# Reshaping a minibinder for a Nudix hydrolase domain

The binder covers a patch of largely hydrophobic β-strands on its target, together with a neighbouring helix and a rim of polar loops. The target is a Nudix hydrolase domain-containing protein from unclassified Candidatus Melainabacteria, and the binder is a three-helix protein of 63 residues. All structures and binding outcomes here are computational estimates, and none has been measured.

Target sequence: MTIREFKEEKISSQKIHEGKVLTYTIDKIRLPSGRESIREVVLHNGGVTIVAQPELSKIILVKQFRYAIGKVFWELPAGTLRKNENPILAAKRELKEETGYIAKSLEPMGIVYPLPGYSSEVLYFFRAVDLIDDEPEPDPDENIEIKIFDLKQAWQMIKDGEIRDAKTISGVSLVMF

Starting binder: MEEIIEELKKMDDDELKDLLVRLHYKLAVLYAEGGPKSEEYQEVLAVVHEIQDEIERRERERQ

Co-folded model of the target and the binder:
Amino acid sequence: MTIREFKEEKISSQKIHEGKVLTYTIDKIRLPSGRESIREVVLHNGGVTIVAQPELSKIILVKQFRYAIGKVFWELPAGTLRKNENPILAAKRELKEETGYIAKSLEPMGIVYPLPGYSSEVLYFFRAVDLIDDEPEPDPDENIEIKIFDLKQAWQMIKDGEIRDAKTISGVSLVMF
Amino acid sequence: MEEIIEELKKMDDDELKDLLVRLHYKLAVLYAEGGPKSEEYQEVLAVVHEIQDEIERRERERQ
């Protein structure tokens, strides 16, 4: 029962688009059975997700429009890694940029692959505590509003379907249980 | 370090990327335990840089 029993071998890869955020490829692969198939792949640098708690019972969420869905979401602070960026440094940077908070303590909370069916994206999760309020510096392309929620309220919002963002559900769950 | 570089060259792309993810997480743990100046953090950071260099080298060859 080794990885070789499941591994799919790349035969060829065609890059369809290489953008600022992602690269889209169409790969031909060989299954362990010898059968050939196609995989549509999104290559992504990965990102960080921060469960920022000004108090044990509270979390910071950010509100922003998600173009691909066409809706406004409440989400945990998060951002894409820059090329070769250390995830803990990225977490510090993204938290400050989006919320204005500086965390004296960042605790790693795990790793999540949000969409392994077609994306290489990996998310590094951190819990941020001992927060200092400073000036936010959002990216000019972002429109972000922040709010502090009771953790139990955020959990109820998840159960009611009001929070439907996978990384946010994951991060709230990691600190609830 | 030369031995580590030779081992990295033997890994396929998937193995290198997985190792990078695991070591990035290990860096975060080491940072939380002893900060970025600890010997263990700096040793792992050096390996991370070598992995990044090898990935970038392979990308250049596939142009």
């Amino acid at each position: 029962m080794t990885i070789r029993e499941f591994k799919e071998e790349k035969i060829s890869s065609q890059k369809i688009h290489e953008g600022k955020v992602l690269t889209y490829t169409i790969d031909k692969i060989r299954l362990p059975s010898g059968r050939e198939s196609i995989r549509e792949v999104v290559l992504h640098n990965g990102g960080v997700t921060i469960v920022a708690q000004p108090e044990l019972s509270k979390i910071i969420l950010v509100k922003q429009f998600r173009y691909a869905i066409g809706k406004v979401f409440w989400e945990l602070p998060a951002g894409t890694l820059r090329k070769n960026e250390n995830p803990i440094l990225a977490a510090k940077r993204e938290l400050k940029e989006e919320t204005g908070y500086i965390a004296k303590s960042l605790e790693p909370m795990g790793i999540v692959y949000p969409l392994p069916g077609y994306s290489s994206e990996v998310l590094y999760f951190f819990r941020a505590v001992d927060l200092i309020d400073d000036e936010p510096e959002p990216d000019p392309d972002e429109n972000i509003e922040i709010k502090i929620f009771d953790l139990k309220q955020a959990w109820q919002m998840i159960k009611d379907g009001e929070i439907r963002d996978a990384k946010t559900i994951s991060g709230v769950s990691l600190v609830m249980f | 370090m030369e031995e580590i570089i030779e081992e990295l060259k033997k890994m396929d792309d998937d193995e290198l990327k997985d190792l990078l993810v695991r070591l990035h997480y290990k860096l975060a743990v080491l940072y939380a335990e002893g900060g970025p100046k600890s010997e263990e953090y700096q040793e792992v950071l050096a390996v991370v840089h070598e992995i990044q260099d090898e990935i970038e080298r392979r990308e250049r060859e596939r142009q």

The binder's second helix lies across the target's P87, I88, P108, I111 and Y124, while its third passes the loop carrying the target's N84 and N86. Every change is made in the binder, and each variant is compared with the parent sequence, meaning the best design so far.

## 1. L20Y, V21F, L27M and E56R

Together, L20Y, V21F, L27M and E56R are predicted to be severely damaging. The binder's V21 normally nestles against the target's I111, V122 and Y124, while the other three positions only graze the surface. A phenyl ring may be too bulky there, but the variant has no reliable bound model in which to check this.

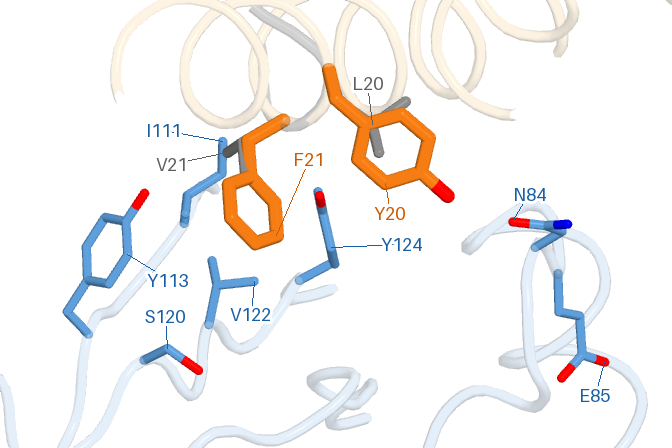
V21F and L20Y overlaid on the parent's pose near the target's I111, V122 and Y124, with old side chains gray, new ones orange and target residues blue. In every panel, a dashed line is a polar contact in that particular model; a bond that most other predictions lack is treated as absent in the text.

## 2. L20R and L45I

With L20R and L45I, the binder is predicted to bind more weakly. Arginine gives up leucine's light touch on the target's Y124, and the binder's V21 loses its packing on target I111. Position 45 brushes the target's N86 as before, so the likelier cause is the long, charged side chain beside a hydrophobic contact.

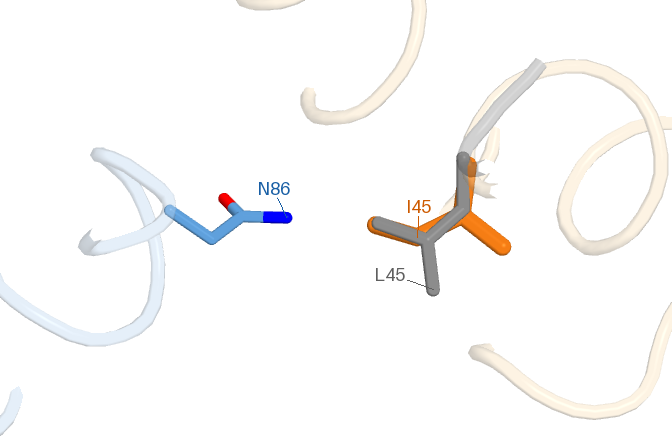
L45I beside the target's N86.

## 3. V21M, Y25S, Y31M and L45T

The variant carrying V21M, Y25S, Y31M and L45T is predicted to bind far more weakly. In the parent, Y25 lies over the target's P108, G110 and I111 and hydrogen-bonds to the G110 backbone. The binder's Y31 packs against target I88 and K92, hydrogen-bonding to the latter. Removing both rings plausibly explains why no dependable complex emerges, though the other changes may contribute.

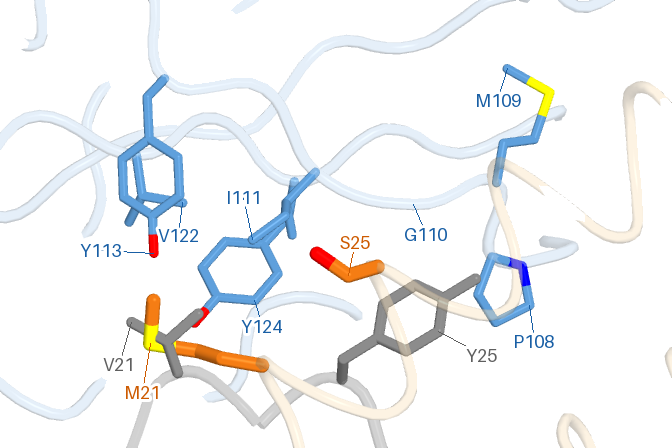
V21M and Y25S with the target's P108, G110, I111, V122 and Y124.

## 4. L20Y and H24W

Pairing L20Y with H24W is predicted to be highly damaging. The binder's H24 sits against the target's P87 and Y124, and L20 skims the same tyrosine. Two larger aromatics on adjacent helical turns may crowd this spot, although the modelled placement is too uncertain to show it.

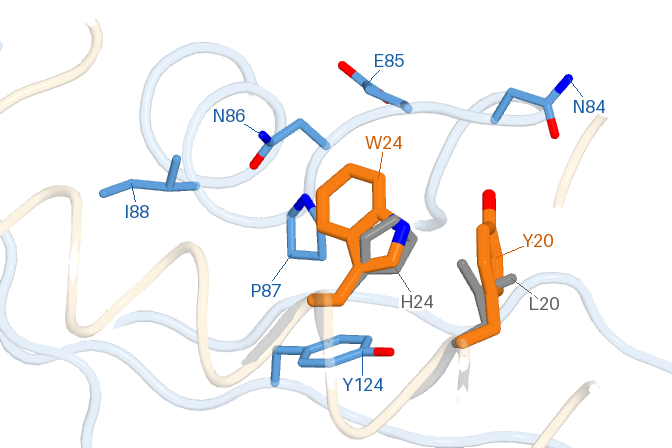
H24W and L20Y overlaid on the parent's pose, near the target's P87 and Y124.

## 5. D18Y, V21F, A32Y and E56Q

Predicted binding is much weaker with D18Y, V21F, A32Y and E56Q, and no convincing pose is found. The binder's D18 originally just reaches target Y113, and A32 skims target L106 and P108. Rings at these positions and at 21 all demand more room along helix 2, which could prevent it from seating.

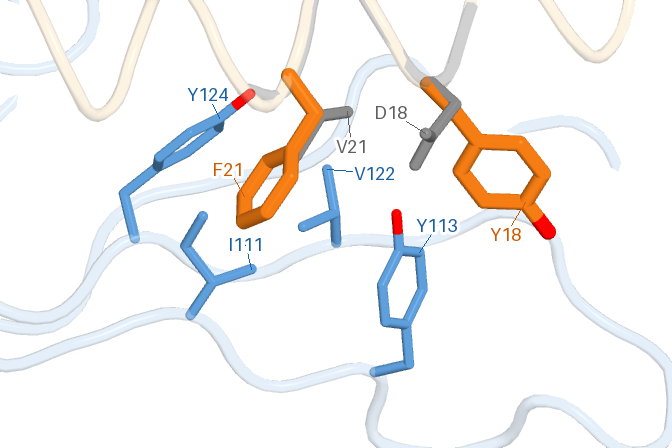
V21F and D18Y overlaid on the parent's pose, near the target's I111, Y113, V122 and Y124.

## 6. A28M and I55Q

The combination of A28M and I55Q is predicted to be advantageous. Alanine 28 reaches the target's P108 and F126, while methionine extends to P87, I88 and Y124 as well. The binder's H24 gains a hydrogen bond to target Y124 and its Y41 packs on target I88, although its D14 loses a salt bridge to target K7.

Position 55 has no lasting contact either way, so the gain probably comes from flexible methionine filling spare hydrophobic space. This variant becomes the parent sequence.

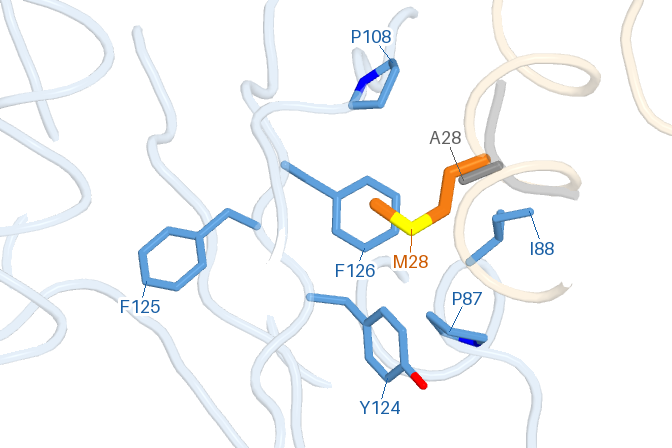
A28M among the target's P87, I88, P108, Y124 and F126.

## 7. H24Q, M28A, Y31E and Q52Y

H24Q, M28A, Y31E and Q52Y together are predicted to be damaging. Glutamine 24 keeps its packing but drops the hydrogen bond to target Y124, and alanine 28 falls short of target P87 and Y124. Glutamate 31 loses the target's K92, despite their opposite charges, and the binder's Y41 leaves target I88. A new hydrogen bond from tyrosine 52 to the target's N84 backbone apparently cannot compensate.

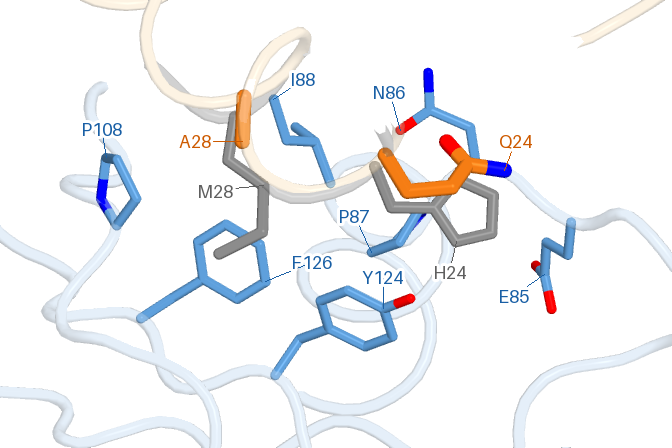
M28A and H24Q with the target's P87, I88, P108, Y124 and F126.

## 8. E6R, K17Q, H24N and L45D

A binder with E6R, K17Q, H24N and L45D is predicted to bind more tightly. Compact, polar asparagine preserves histidine's packing on the target's P87 and Y124, along with the hydrogen bond to Y124. Aspartate 45 grazes target N86 as leucine does, and positions 6 and 17 make no steady contact. These contacts do not explain the gain, and no single change can be credited. All four pass into the new parent sequence.

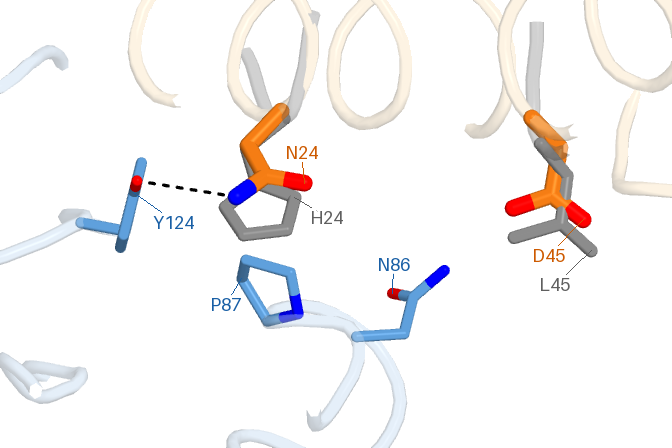
H24N and L45D near the target's N86, P87 and Y124.

## 9. L20M, Y25F, M28A and V29I

The set L20M, Y25F, M28A and V29I is predicted to bind much more weakly. Phenylalanine 25 still covers the target's strand but lacks the hydroxyl that bonds to the G110 backbone. Alanine 28 loses target Y124, isoleucine 29 only skims the target P108 that valine packs against, and methionine 20 makes no stable contact. The binder's Y41 also leaves target I88. Several modest losses seem to add up.

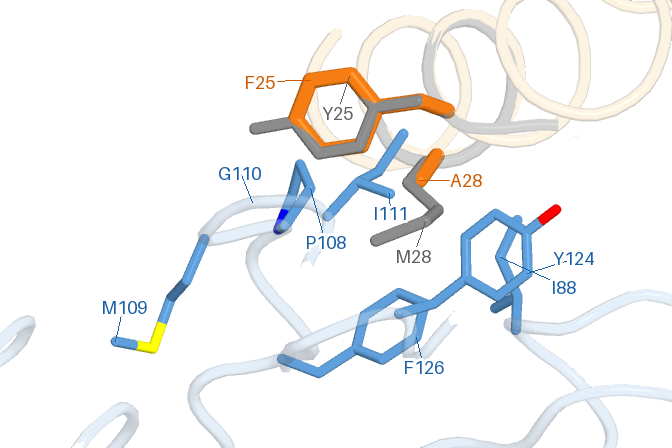
Y25F and M28A with the target's P108, G110, I111, Y124 and F126.

## 10. Y25R, M28W, D45K and E56Q

A large loss of binding is predicted for Y25R, M28W, D45K and E56Q, with no trustworthy pose. Arginine puts a charge where tyrosine covers the target's P108 and I111, and rigid tryptophan may not fit methionine's space. The parent's E56, which now hydrogen-bonds to target N84, is also replaced, so the cause remains open.

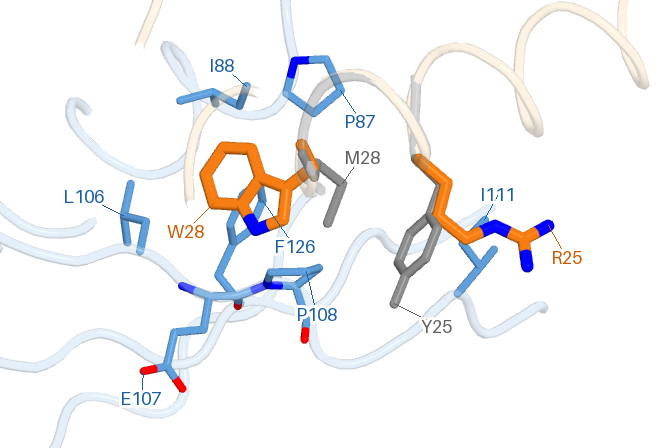
Y25R and M28W overlaid on the parent's pose, near the target's I88, P108, I111 and F126.

## 11. Q52F and E61A

Q52F with E61A is predicted to be tolerated, with essentially unchanged binding. Phenylalanine rests on the target's N84 as glutamine does, position 61 stays out of contact, and the binder's E56 loses its hydrogen bond to N84. This polar rim seems to offer a ring little reward, and the parent sequence is kept.

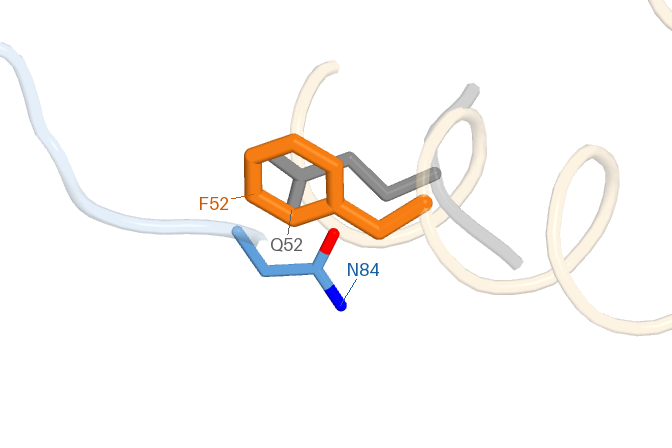
Q52F beside the target's N84.

## 12. L20I, N24F, Y25L and Q52L

Introducing L20I, N24F, Y25L and Q52L is predicted to be very damaging, and the binder finds no well-defined placement. The parent's N24 and Y25 hydrogen-bond to the target's Y124 and G110, respectively. Neither phenylalanine nor leucine can supply those bonds, which suggests that hydrophobicity alone is not enough here.

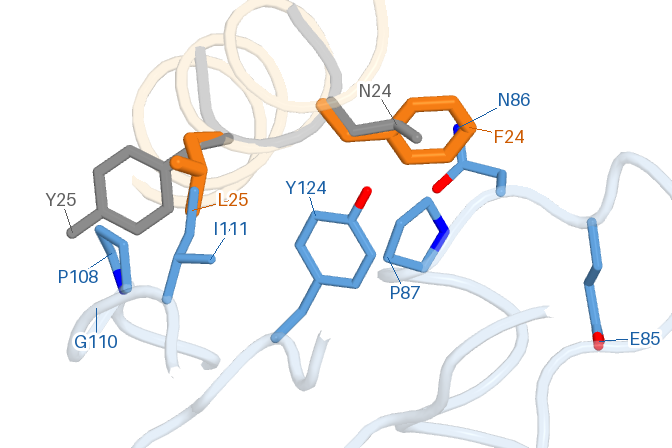
N24F and Y25L overlaid on the parent's pose, near the target's P87, P108, G110 and Y124.

## 13. Y41L and Q52Y

The Y41L and Q52Y variant is predicted to bind more weakly. Leucine 41 loses both of tyrosine's roles, a hydrogen bond to target N86 and packing on target I88, while position 52 still rests on target N84. Elsewhere, the binder's V21 loses target Y124, its E56 trades the N84 hydrogen bond for a salt bridge to target K83, and its E59 approaches the like-charged target E18. Losing Y41 is the likeliest cause, though it is not isolated.

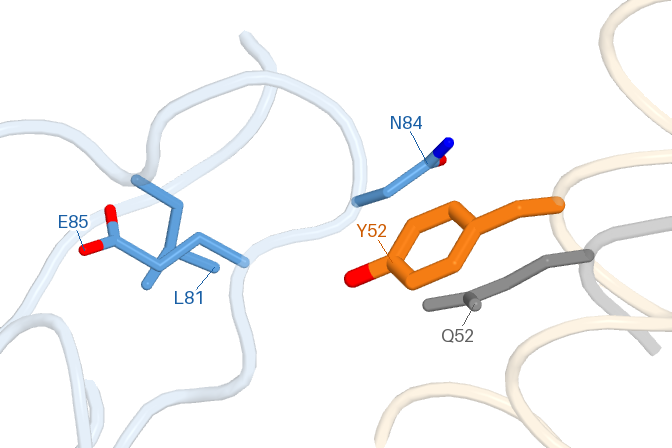
Q52Y near the target's L81, N84 and E85.

## 14. A32S, E39A, Q52F and E56D

Predicted binding holds about level with A32S, E39A, Q52F and E56D. Serine 32 skims the target's L106, E107 and P108 just as alanine does, position 39 has no steady contact, and phenylalanine 52 stays on target N84. Aspartate 56 swaps the hydrogen bond to N84 for a salt bridge to target K83, apparently an even exchange. The parent sequence stays.

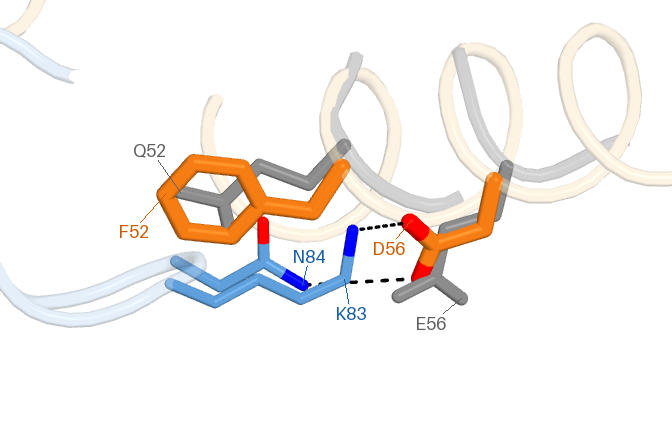
E56D and Q52F beside the target's K83 and N84.

## 15. A32S and E61A

A32S and E61A are predicted to be tolerated, bringing no clear gain or loss. Serine is close to alanine in size and keeps the same glancing contact with the target's L106, E107 and P108, while position 61 remains uninvolved. Neither change is carried forward.

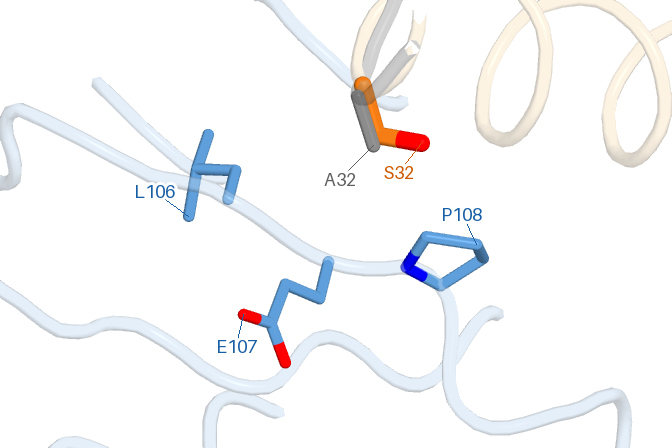
A32S next to the target's L106, E107 and P108.

## 16. Y25A and D45G

With Y25A and D45G, the binder is predicted to bind far more weakly and has no reliable pose. Alanine removes both the ring covering the target's P108 and I111 and the hydrogen bond to its G110. Position 45 only brushes target N86, so the missing tyrosine is the stronger suspect, although glycine could also loosen helix 3.

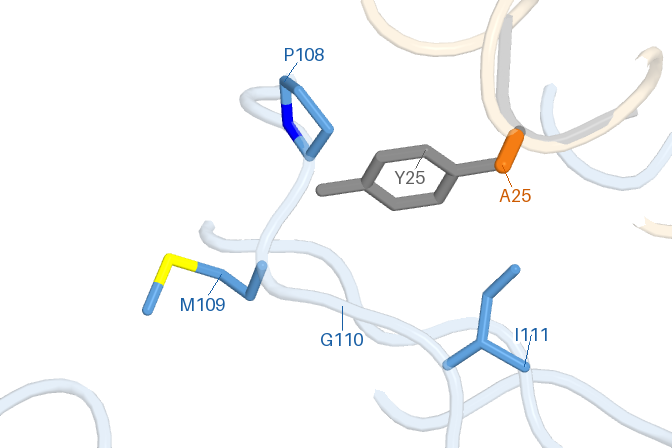
Y25A overlaid on the parent's pose, by the target's P108, M109, G110 and I111.

## 17. Y25R and M28I

Combining Y25R and M28I is predicted to be severely damaging. Arginine again displaces the tyrosine on the target's strand, and β-branched isoleucine may lack methionine's reach among target I88, P108, Y124 and F126. Without a credible bound model, the two effects cannot be separated.

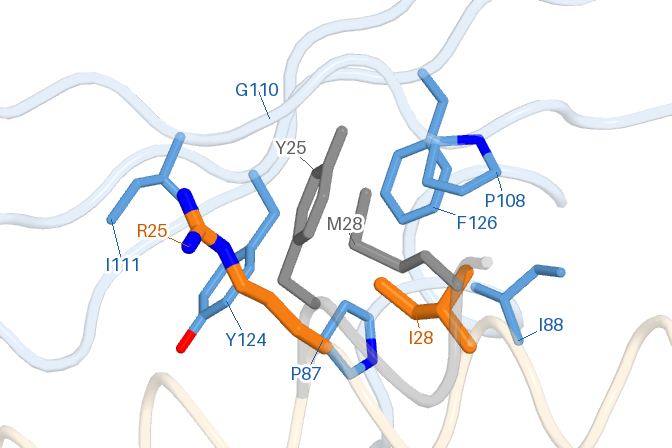
M28I and Y25R with the target's I88, P108, G110, Y124 and F126.

## 18. L27Y and M28Y

The L27Y and M28Y pair is predicted to bind much more weakly. The parent's L27 lightly touches the target's N86 and I88, beside the space that M28 fills. The variant has no settled pose, perhaps because adjacent rigid rings overfill a region suited to a flexible chain.

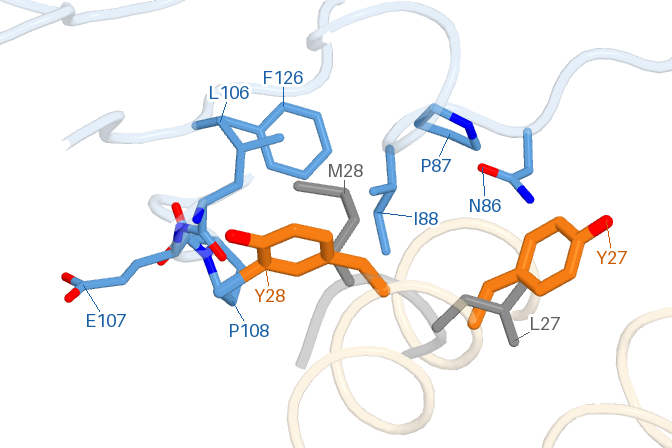
M28Y and L27Y near the target's N86, I88, P108 and F126.

## The resulting design and what the target favors

The best design is variant 8, which carries E6R, K17Q, H24N, A28M, L45D and I55Q. It has a confidently modelled interface and is predicted to bind far more tightly than the starting binder.

Final binder: MEEIIRELKKMDDDELQDLLVRLNYKLMVLYAEGGPKSEEYQEVDAVVHEIQDEQERRERERQ

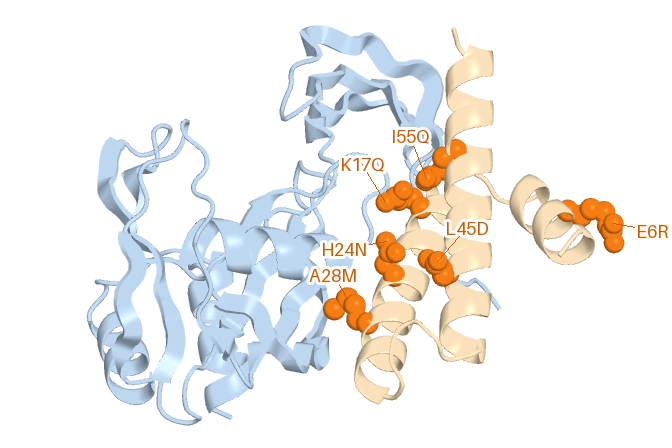
The final complex, with the target pale blue, the binder pale orange and side chains that differ from the start as orange spheres.

The predictions favor a closely fitted helix 2. On the binder, that means a compact valine at 21 against target I111, V122 and Y124, a small polar residue at 24 that hydrogen-bonds to target Y124, and valine at 29 on target P108. Position 25 appears to need tyrosine for both its ring and its bond to the target's G110 backbone. Position 28 favors a long, flexible hydrophobic side chain such as methionine.

Around this core, the models favor keeping the binder's Y31 and Y41, which combine packing on target I88 with hydrogen bonds to target K92 and N86, respectively. The binder's D12 adds a salt bridge to target K7. There is more freedom at binder positions 52 and 56 on the polar rim, and position 32 accepts alanine or serine.

Since changes come in groups, individual preferences remain inferences. Even so, the predictions consistently argue against replacing the interface tyrosines, shrinking M28 or crowding helix 2 with new aromatic rings.